# Designing a minibinder against Imm1

Our target is Imm1, a bacterial immunity protein. The site is mostly helical, with a hydrophobic middle, acidic side chains along one edge, and a lysine beside an aromatic patch.

Here is the target: MVTFQGLPNLVQSIEEFGRALDDFDKHEEFELWLNAEDGTALCMLRNAEAACLMYLSHEGDSGCMSIGNPQMQGTVQYQLSNGQVDEYPAAWCLRVEDCYKALAYFFVNDGLRPGWIEWQES

And here is our starting binder, 65 residues long: RELEIFIDDDGEIYYEIVDDDDEISDEDIETFIDFLRWLQRKGGAFTREQLKAFFPGFERYVRRR

In silico complex, binder last:
Amino acid sequence: MVTFQGLPNLVQSIEEFGRALDDFDKHEEFELWLNAEDGTALCMLRNAEAACLMYLSHEGDSGCMSIGNPQMQGTVQYQLSNGQVDEYPAAWCLRVEDCYKALAYFFVNDGLRPGWIEWQES
Amino acid sequence: RELEIFIDDDGEIYYEIVDDDDEISDEDIETFIDFLRWLQRKGGAFTREQLKAFFPGFERYVRRR
């Protein structure tokens, strides 16, 4: 079971997960947090075709960041839910669709970090 | 362990029940396979490594309900 930040109810089923993600997918910019009951969290930041992931193993964790293309230079700006704009390395970017697979993995595994993604501690 | 999930050269997801195990219903299997197919439409083709990583999560998901 996970919660989507900003949604009122727990997401308990695959059908609920799919609907919730499809609702976010209607927008090209968002900050999406999934929180599992054990305190793990997975965040996806999206700006159009750019996206990245952050994983927290517990509350207060500094977290780890996805590495999609370590050779990529430059930065990407992301607008957070509170209106703040953060800027992160382009090297962290994954394809939007790869981020969705990671979110799905986190959901069905109840908080596990996807092992096929390269991660770097922040 | 009683369910194997495969992807063929064309990217089609299919499954085989290796041993008859009543802990996982046909309905649960179909739901999971439909979810993987939906996710493939959203996220592009799965690699074999990704599919193998998802299977333990499916078993945990089924046990939680």
């Amino acid at each position: 079971m996970v919660t989507f930040q900003g949604l009122p109810n727990l997401v308990q089923s695959i059908e609920e997960f799919g609907r919730a993600l499809d609702d976010f997918d209607k927008h090209e910019e968002f900050e999406l947090w999934l929180n599992a009951e054990d305190g793990t969290a997975l965040c996806m930041l999206r700006n159009a075709e750019a996206a990245c992931l952050m994983y927290l193993s517990h509350e207060g964790d500094s977290g780890c960041m996805s590495i999609g293309n370590p050779q990529m230079q430059g930065t990407v700006q992301y607008q957070l839910s509170n209106g703040q704009v953060d800027e992160y390395p382009a090297a962290w970017c994954l394809r939007v669709e790869d981020c969705y697979k990671a979110l799905a993995y986190f959901f069905v595994n109840d908080g596990l970090r996807p092992g096929w993604i390269e991660w770097q501690e922040s | 362990r009683e369910l194997e999930i495969f992807i063929d050269d064309d990217g089609e997801i299919y499954y085989e029940i290796v041993d008859d195990d009543d802990e996982i219903s046909d309905e649960d299997i179909e739901t999971f396979i439909d979810f993987l197919r939906w996710l493939q439409r959203k996220g592009g083709a799965f690699t074999r490594e990704q599919l193998k990583a998802f299977f333990p999560g499916f078993e945990r998901y089924v046990r939680r309900r």

The binder meets the site with two helices and the loop between them. All structures and binding changes here come from computation, not experiment. Each design makes one or more swaps in the current lead, the best design so far.

## The connecting loop and its flanking helices

We begin with A45N, which is predicted to be neutral. This binder loop residue hydrogen-bonds to target K101 through its backbone, which asparagine supplies just as alanine does. We keep the starting design.

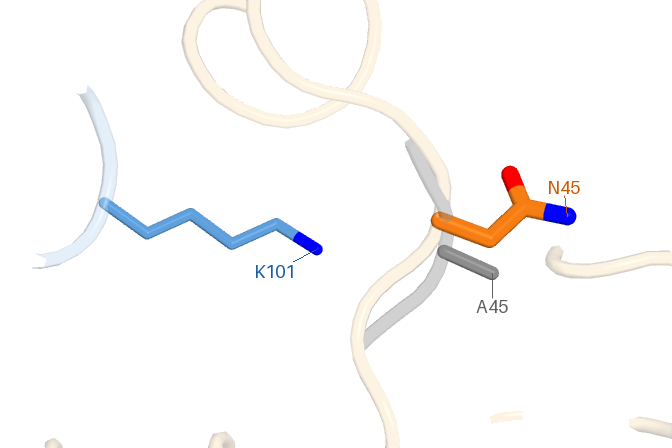
A45N beside target K101, with the old side chain gray, the new one orange and the target's residues blue. The close-ups each come from a single predicted structure, whose polar contacts are dashed; a bond that most other predictions lack is treated as absent in the text.

Next, G43Y and F54W together come out behind in the prediction. In the current lead, the backbone of binder G43 bonds to target K101, and binder F54 rests against target A104, Y105, V108 and W116. The variant cannot be placed reliably on the target. Added bulk may be the trouble, but we cannot say at which position.

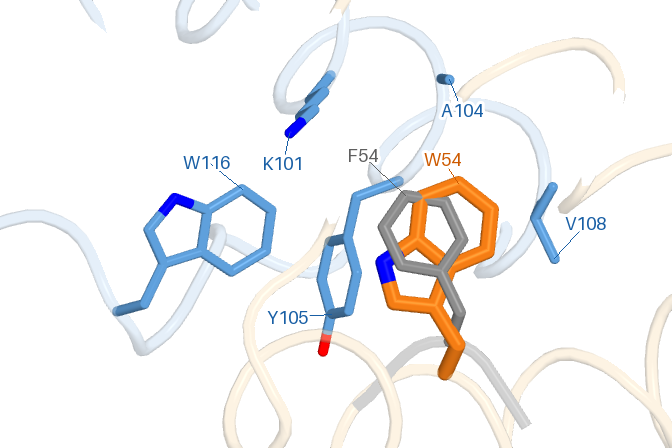
F54W with target K101, A104, Y105, V108 and W116.

With W38V and R60Q, the modelled interaction gets weaker. Binder W38 originally covers target G18, L21 and D22, while binder R60 only grazes the surface. Losing the broad tryptophan ring seems the likelier cause, though the swaps are not separated and the new pose is uncertain.

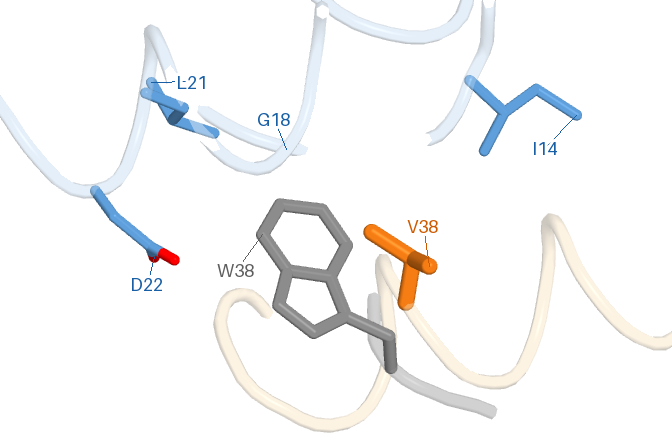
W38V with target I14, G18, L21 and D22.

## The periphery

R64M is predicted to be harmless. The arginine, near the binder's end, leans on target D110, whereas methionine finds no lasting partner. That contact apparently matters little, and the current lead stays.

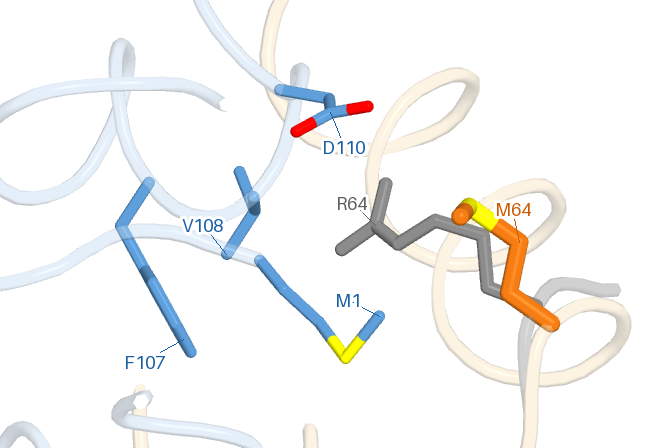
R64M with target M1, F107, V108 and D110.

E23D comes out about level in the prediction, so we leave it aside. Neither acid makes steady contact with the target from this binder loop.

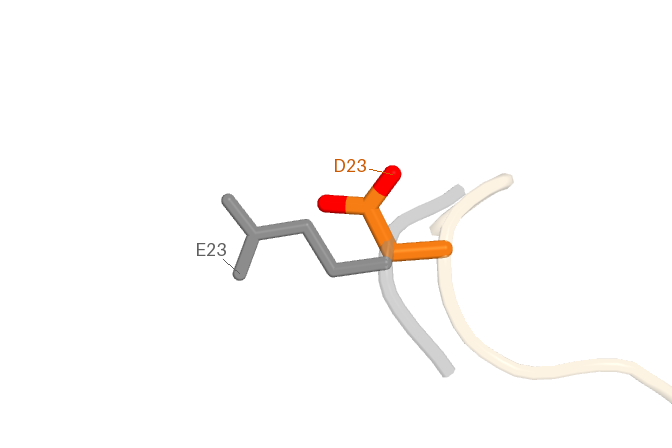
E23D, with no target residue close enough to draw.

## The loop beside the target's lysine

With A45E, the modelled interaction is essentially unchanged, and the swap is not kept. You might expect a salt bridge to target K101, but glutamate shows only the backbone hydrogen bond that alanine already makes.

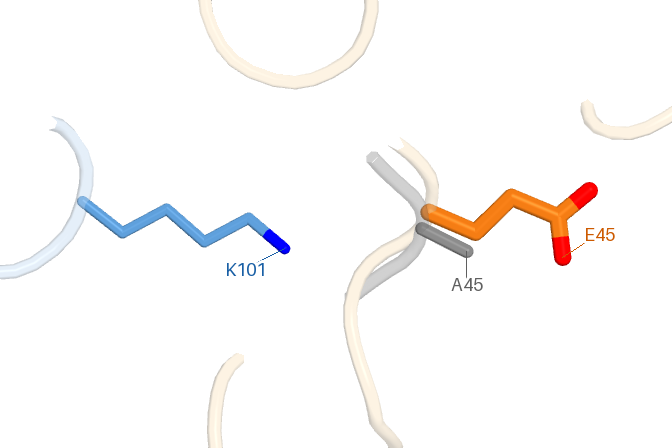
A45E beside target K101.

One position earlier, G44A is predicted to be beneficial and gives us a new current lead. Glycine's backbone bond to target K101 gives way to alanine packing against that lysine. Binder G43 and L39 also lose contact with it, and binder R64 leaves target D110. Perhaps the methyl group's packing, or a less flexible loop, outweighs those losses.

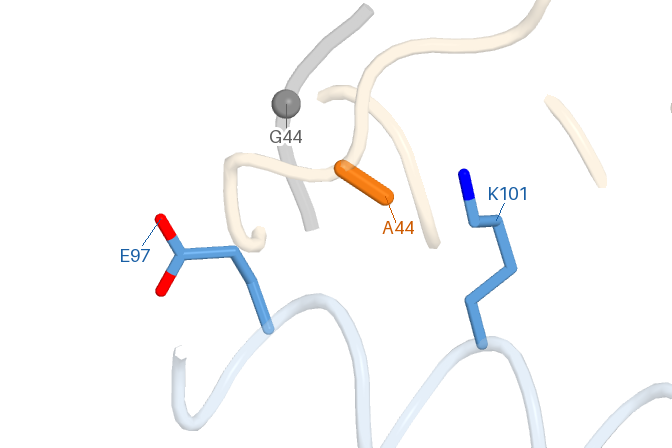
G44A with target E97 and K101.

## The aromatic face of the second helix

Now carrying A44, we try F54L, and the modelled interaction gets weaker. Phenylalanine spans target K101, A104, Y105, V108 and W116, but leucine reaches only Y105. Some contacts appear elsewhere, yet binder K42 loses its salt bridge to target D22, and binder G57 its backbone bond to target N109. This patch seems to need the breadth of a ring as well as hydrophobicity.

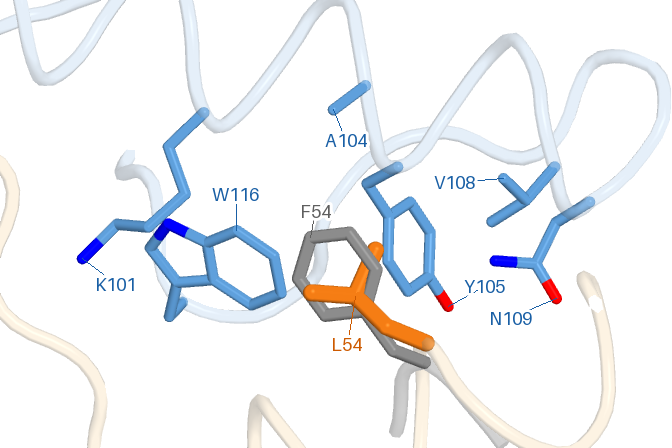
F54L with target K101, A104, Y105, V108 and W116.

Combine F54L with Y61F, and the design comes out far behind in the prediction. Leucine again holds only target Y105, and the bond to target N109 disappears. At binder position 61, phenylalanine still packs, but it lacks tyrosine's hydroxyl and loses the hydrogen bond to the backbone of target I14. The costs plausibly add up.

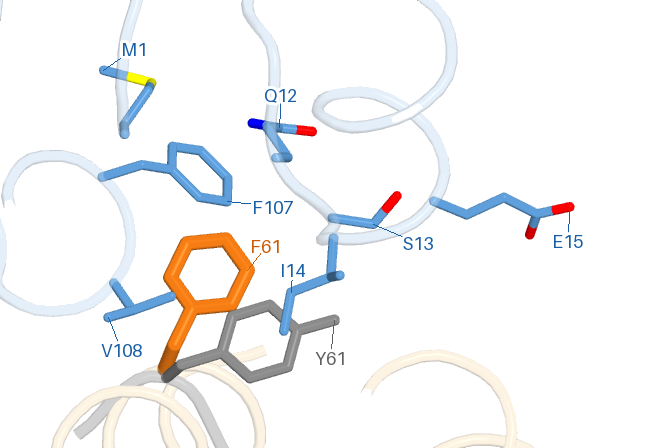
Y61F with target Q12, S13, I14 and F107.

Y61F alone is predicted to be harmful. The ring moves from target S13 and I14 to Q12 and F107, giving up the backbone hydrogen bond. In this setting, the hydroxyl appears to help position the ring.

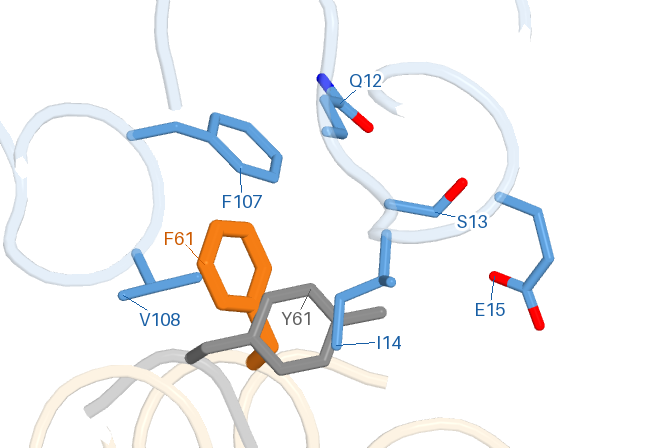
Y61F beside target Q12, S13, I14 and F107.

Pairing K42L with Y61F is predicted to be deleterious. Binder position 42 trades its salt bridges with target D22 and D25 for nonpolar contact with Y100. Binder F61 touches target I14 without the hydrogen bond. Since Y61F already falls behind alone, the lysine's own worth remains unclear.

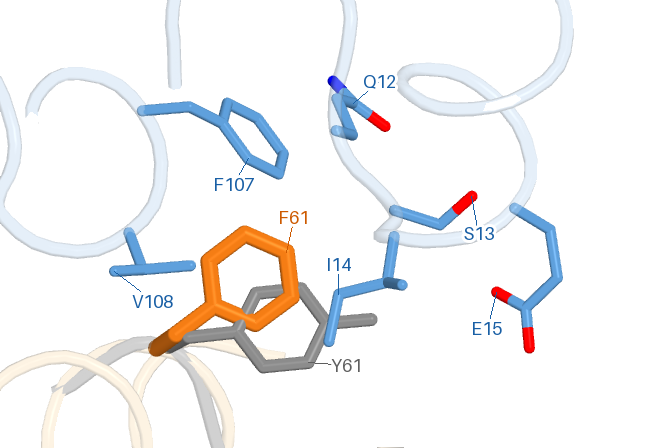
Y61F with target Q12, S13, I14, F107 and V108.

## The loop and the adjoining helix

A45W weakens the modelled interaction. The backbone bond to target K101 survives, so the contacts don't explain this. Given that asparagine and glutamate are tolerated in the starting design, tryptophan may simply be too bulky for the loop, at least beside binder A44.

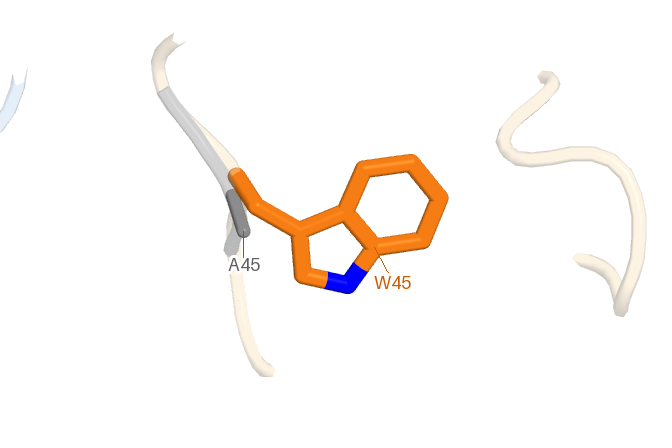
A45W, with no target residue near enough to draw.

R1G with Q50E comes out ahead in the prediction, and both swaps join the current lead. Binder position 1 has no steady target contact before or after. At position 50, a hydrogen bond to target K101 becomes a salt bridge, while contact with target W116 remains. Binder Y61 also picks up target F107. Charge pairing is the natural explanation, although neither swap is tested alone.

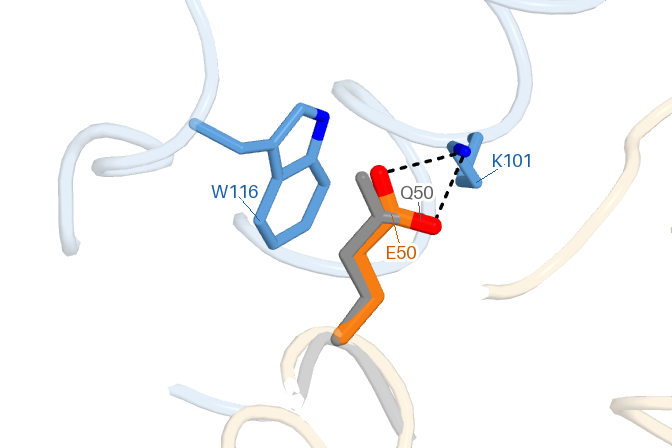
Q50E with target K101 and W116.

Further along the second helix, F58A is predicted to be helpful, and we carry it forward. Both side chains merely brush target V108, so the visible changes lie elsewhere. Binder F32, F35 and W38 gain contact with target I14, G18 and Y100, respectively, while binder F35, W38 and L39 let go of target V108, G18 and A104. Removing the ring may let the first helix settle differently.

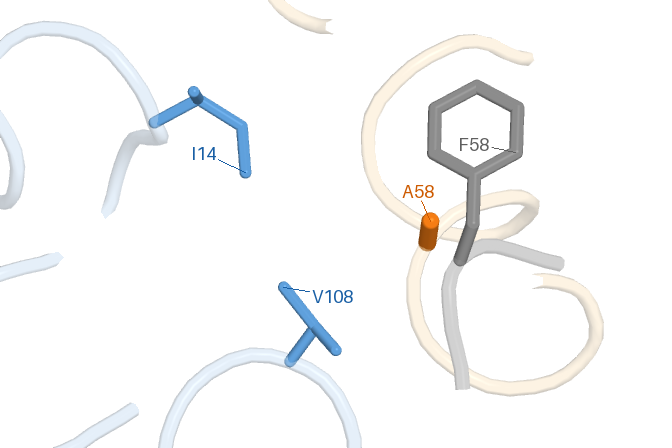
F58A with target I14 and V108.

Back in the loop, G43A makes the modelled interaction much weaker. Glycine only skims target R95 and E97, whereas alanine presses against E97. Among other shifts, binder W38 loses target Y100, and binder F54 loses target K101. These changes hardly account for so large a drop. The turn may need a backbone shape that favors glycine, which would also fit the earlier design containing G43Y.

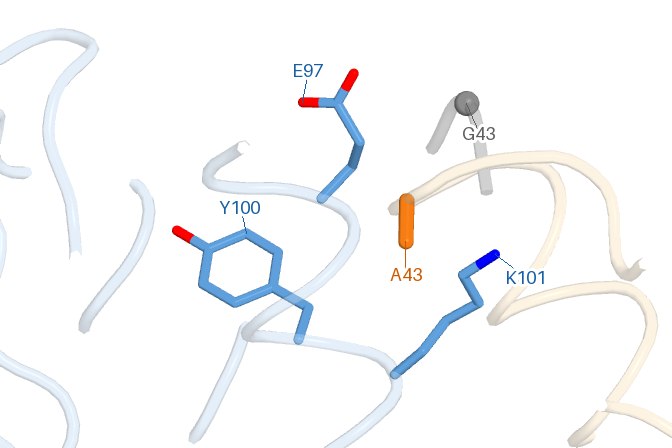
G43A with target E97, Y100 and K101, the old binder laid onto the new pose.

## The contact faces of both helices

On the current lead, F54L is predicted to be strongly deleterious. The ring's broad footprint again shrinks to target Y105, and binder E50 slips off target W116. New contacts, including a hydrogen bond from binder W38 to target D22, evidently fail to compensate.

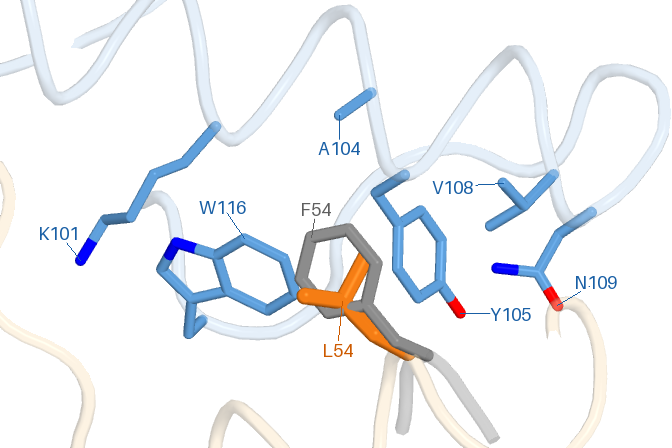
F54L with target K101, A104, Y105, V108 and W116.

With T31R and Y61F, the modelled interaction gets stronger, and we keep both. Binder T31 lies against target I14 and E15, and arginine replaces this with a salt bridge to E15. Binder F61 retains tyrosine's packing with target I14, F107 and V108, but drops a hydrogen bond to the backbone of target M1. Notice that the tyrosine's earlier bond to target I14 is already absent before these swaps. The hydroxyl may therefore matter less here, or the new salt bridge may outweigh its loss. This pair cannot tell us which.

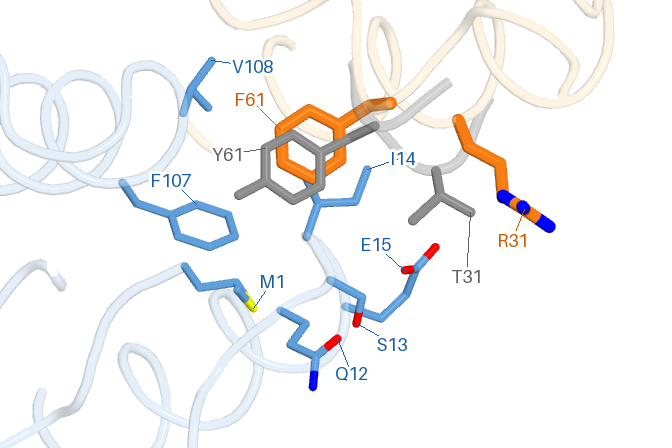
Y61F and T31R with target M1, I14, E15, F107 and V108.

## What Imm1 wants from a binder

That design is the best overall. It carries R1G, T31R, G44A, Q50E, F58A and Y61F, and comes out far ahead of the start in the prediction, with a confidently modelled interface.

Here is its sequence: GELEIFIDDDGEIYYEIVDDDDEISDEDIERFIDFLRWLQRKGAAFTREELKAFFPGAERFVRRR

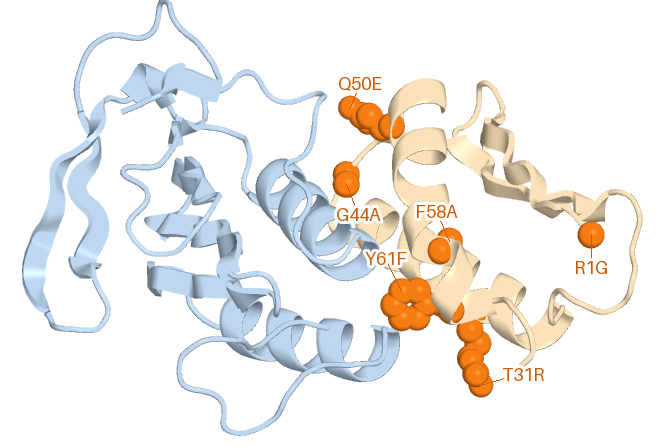
The whole final complex, target pale blue and binder pale orange, with side chains that differ from the start as orange spheres.

The predictions favor an aromatic core. Binder F54 has the clearest support, spreading over target K101, A104, Y105 and V108. Binder W38 covers target G18, L21 and D22, and binder F35, never varied, sits on target I14, F17 and A104. Binder position 61 offers a ring to target I14 and F107, with tyrosine preferred where its hydroxyl reaches the I14 backbone.

Around that core, the favored designs match the target's charges: binder R31 with target E15, binder K42 with target D22 and D25, and binder E50 with target K101. Each of these is tested only alongside another swap. Small residues are favored elsewhere in the binder, with glycine at 43 and alanine at 44 and 58, while position 45 bonds through its backbone.

Finally, the predictions argue against leucine at binder position 54, tryptophan at 45 and even a methyl group at 43. Less certainly, they also discourage shrinking binder W38 or enlarging F54.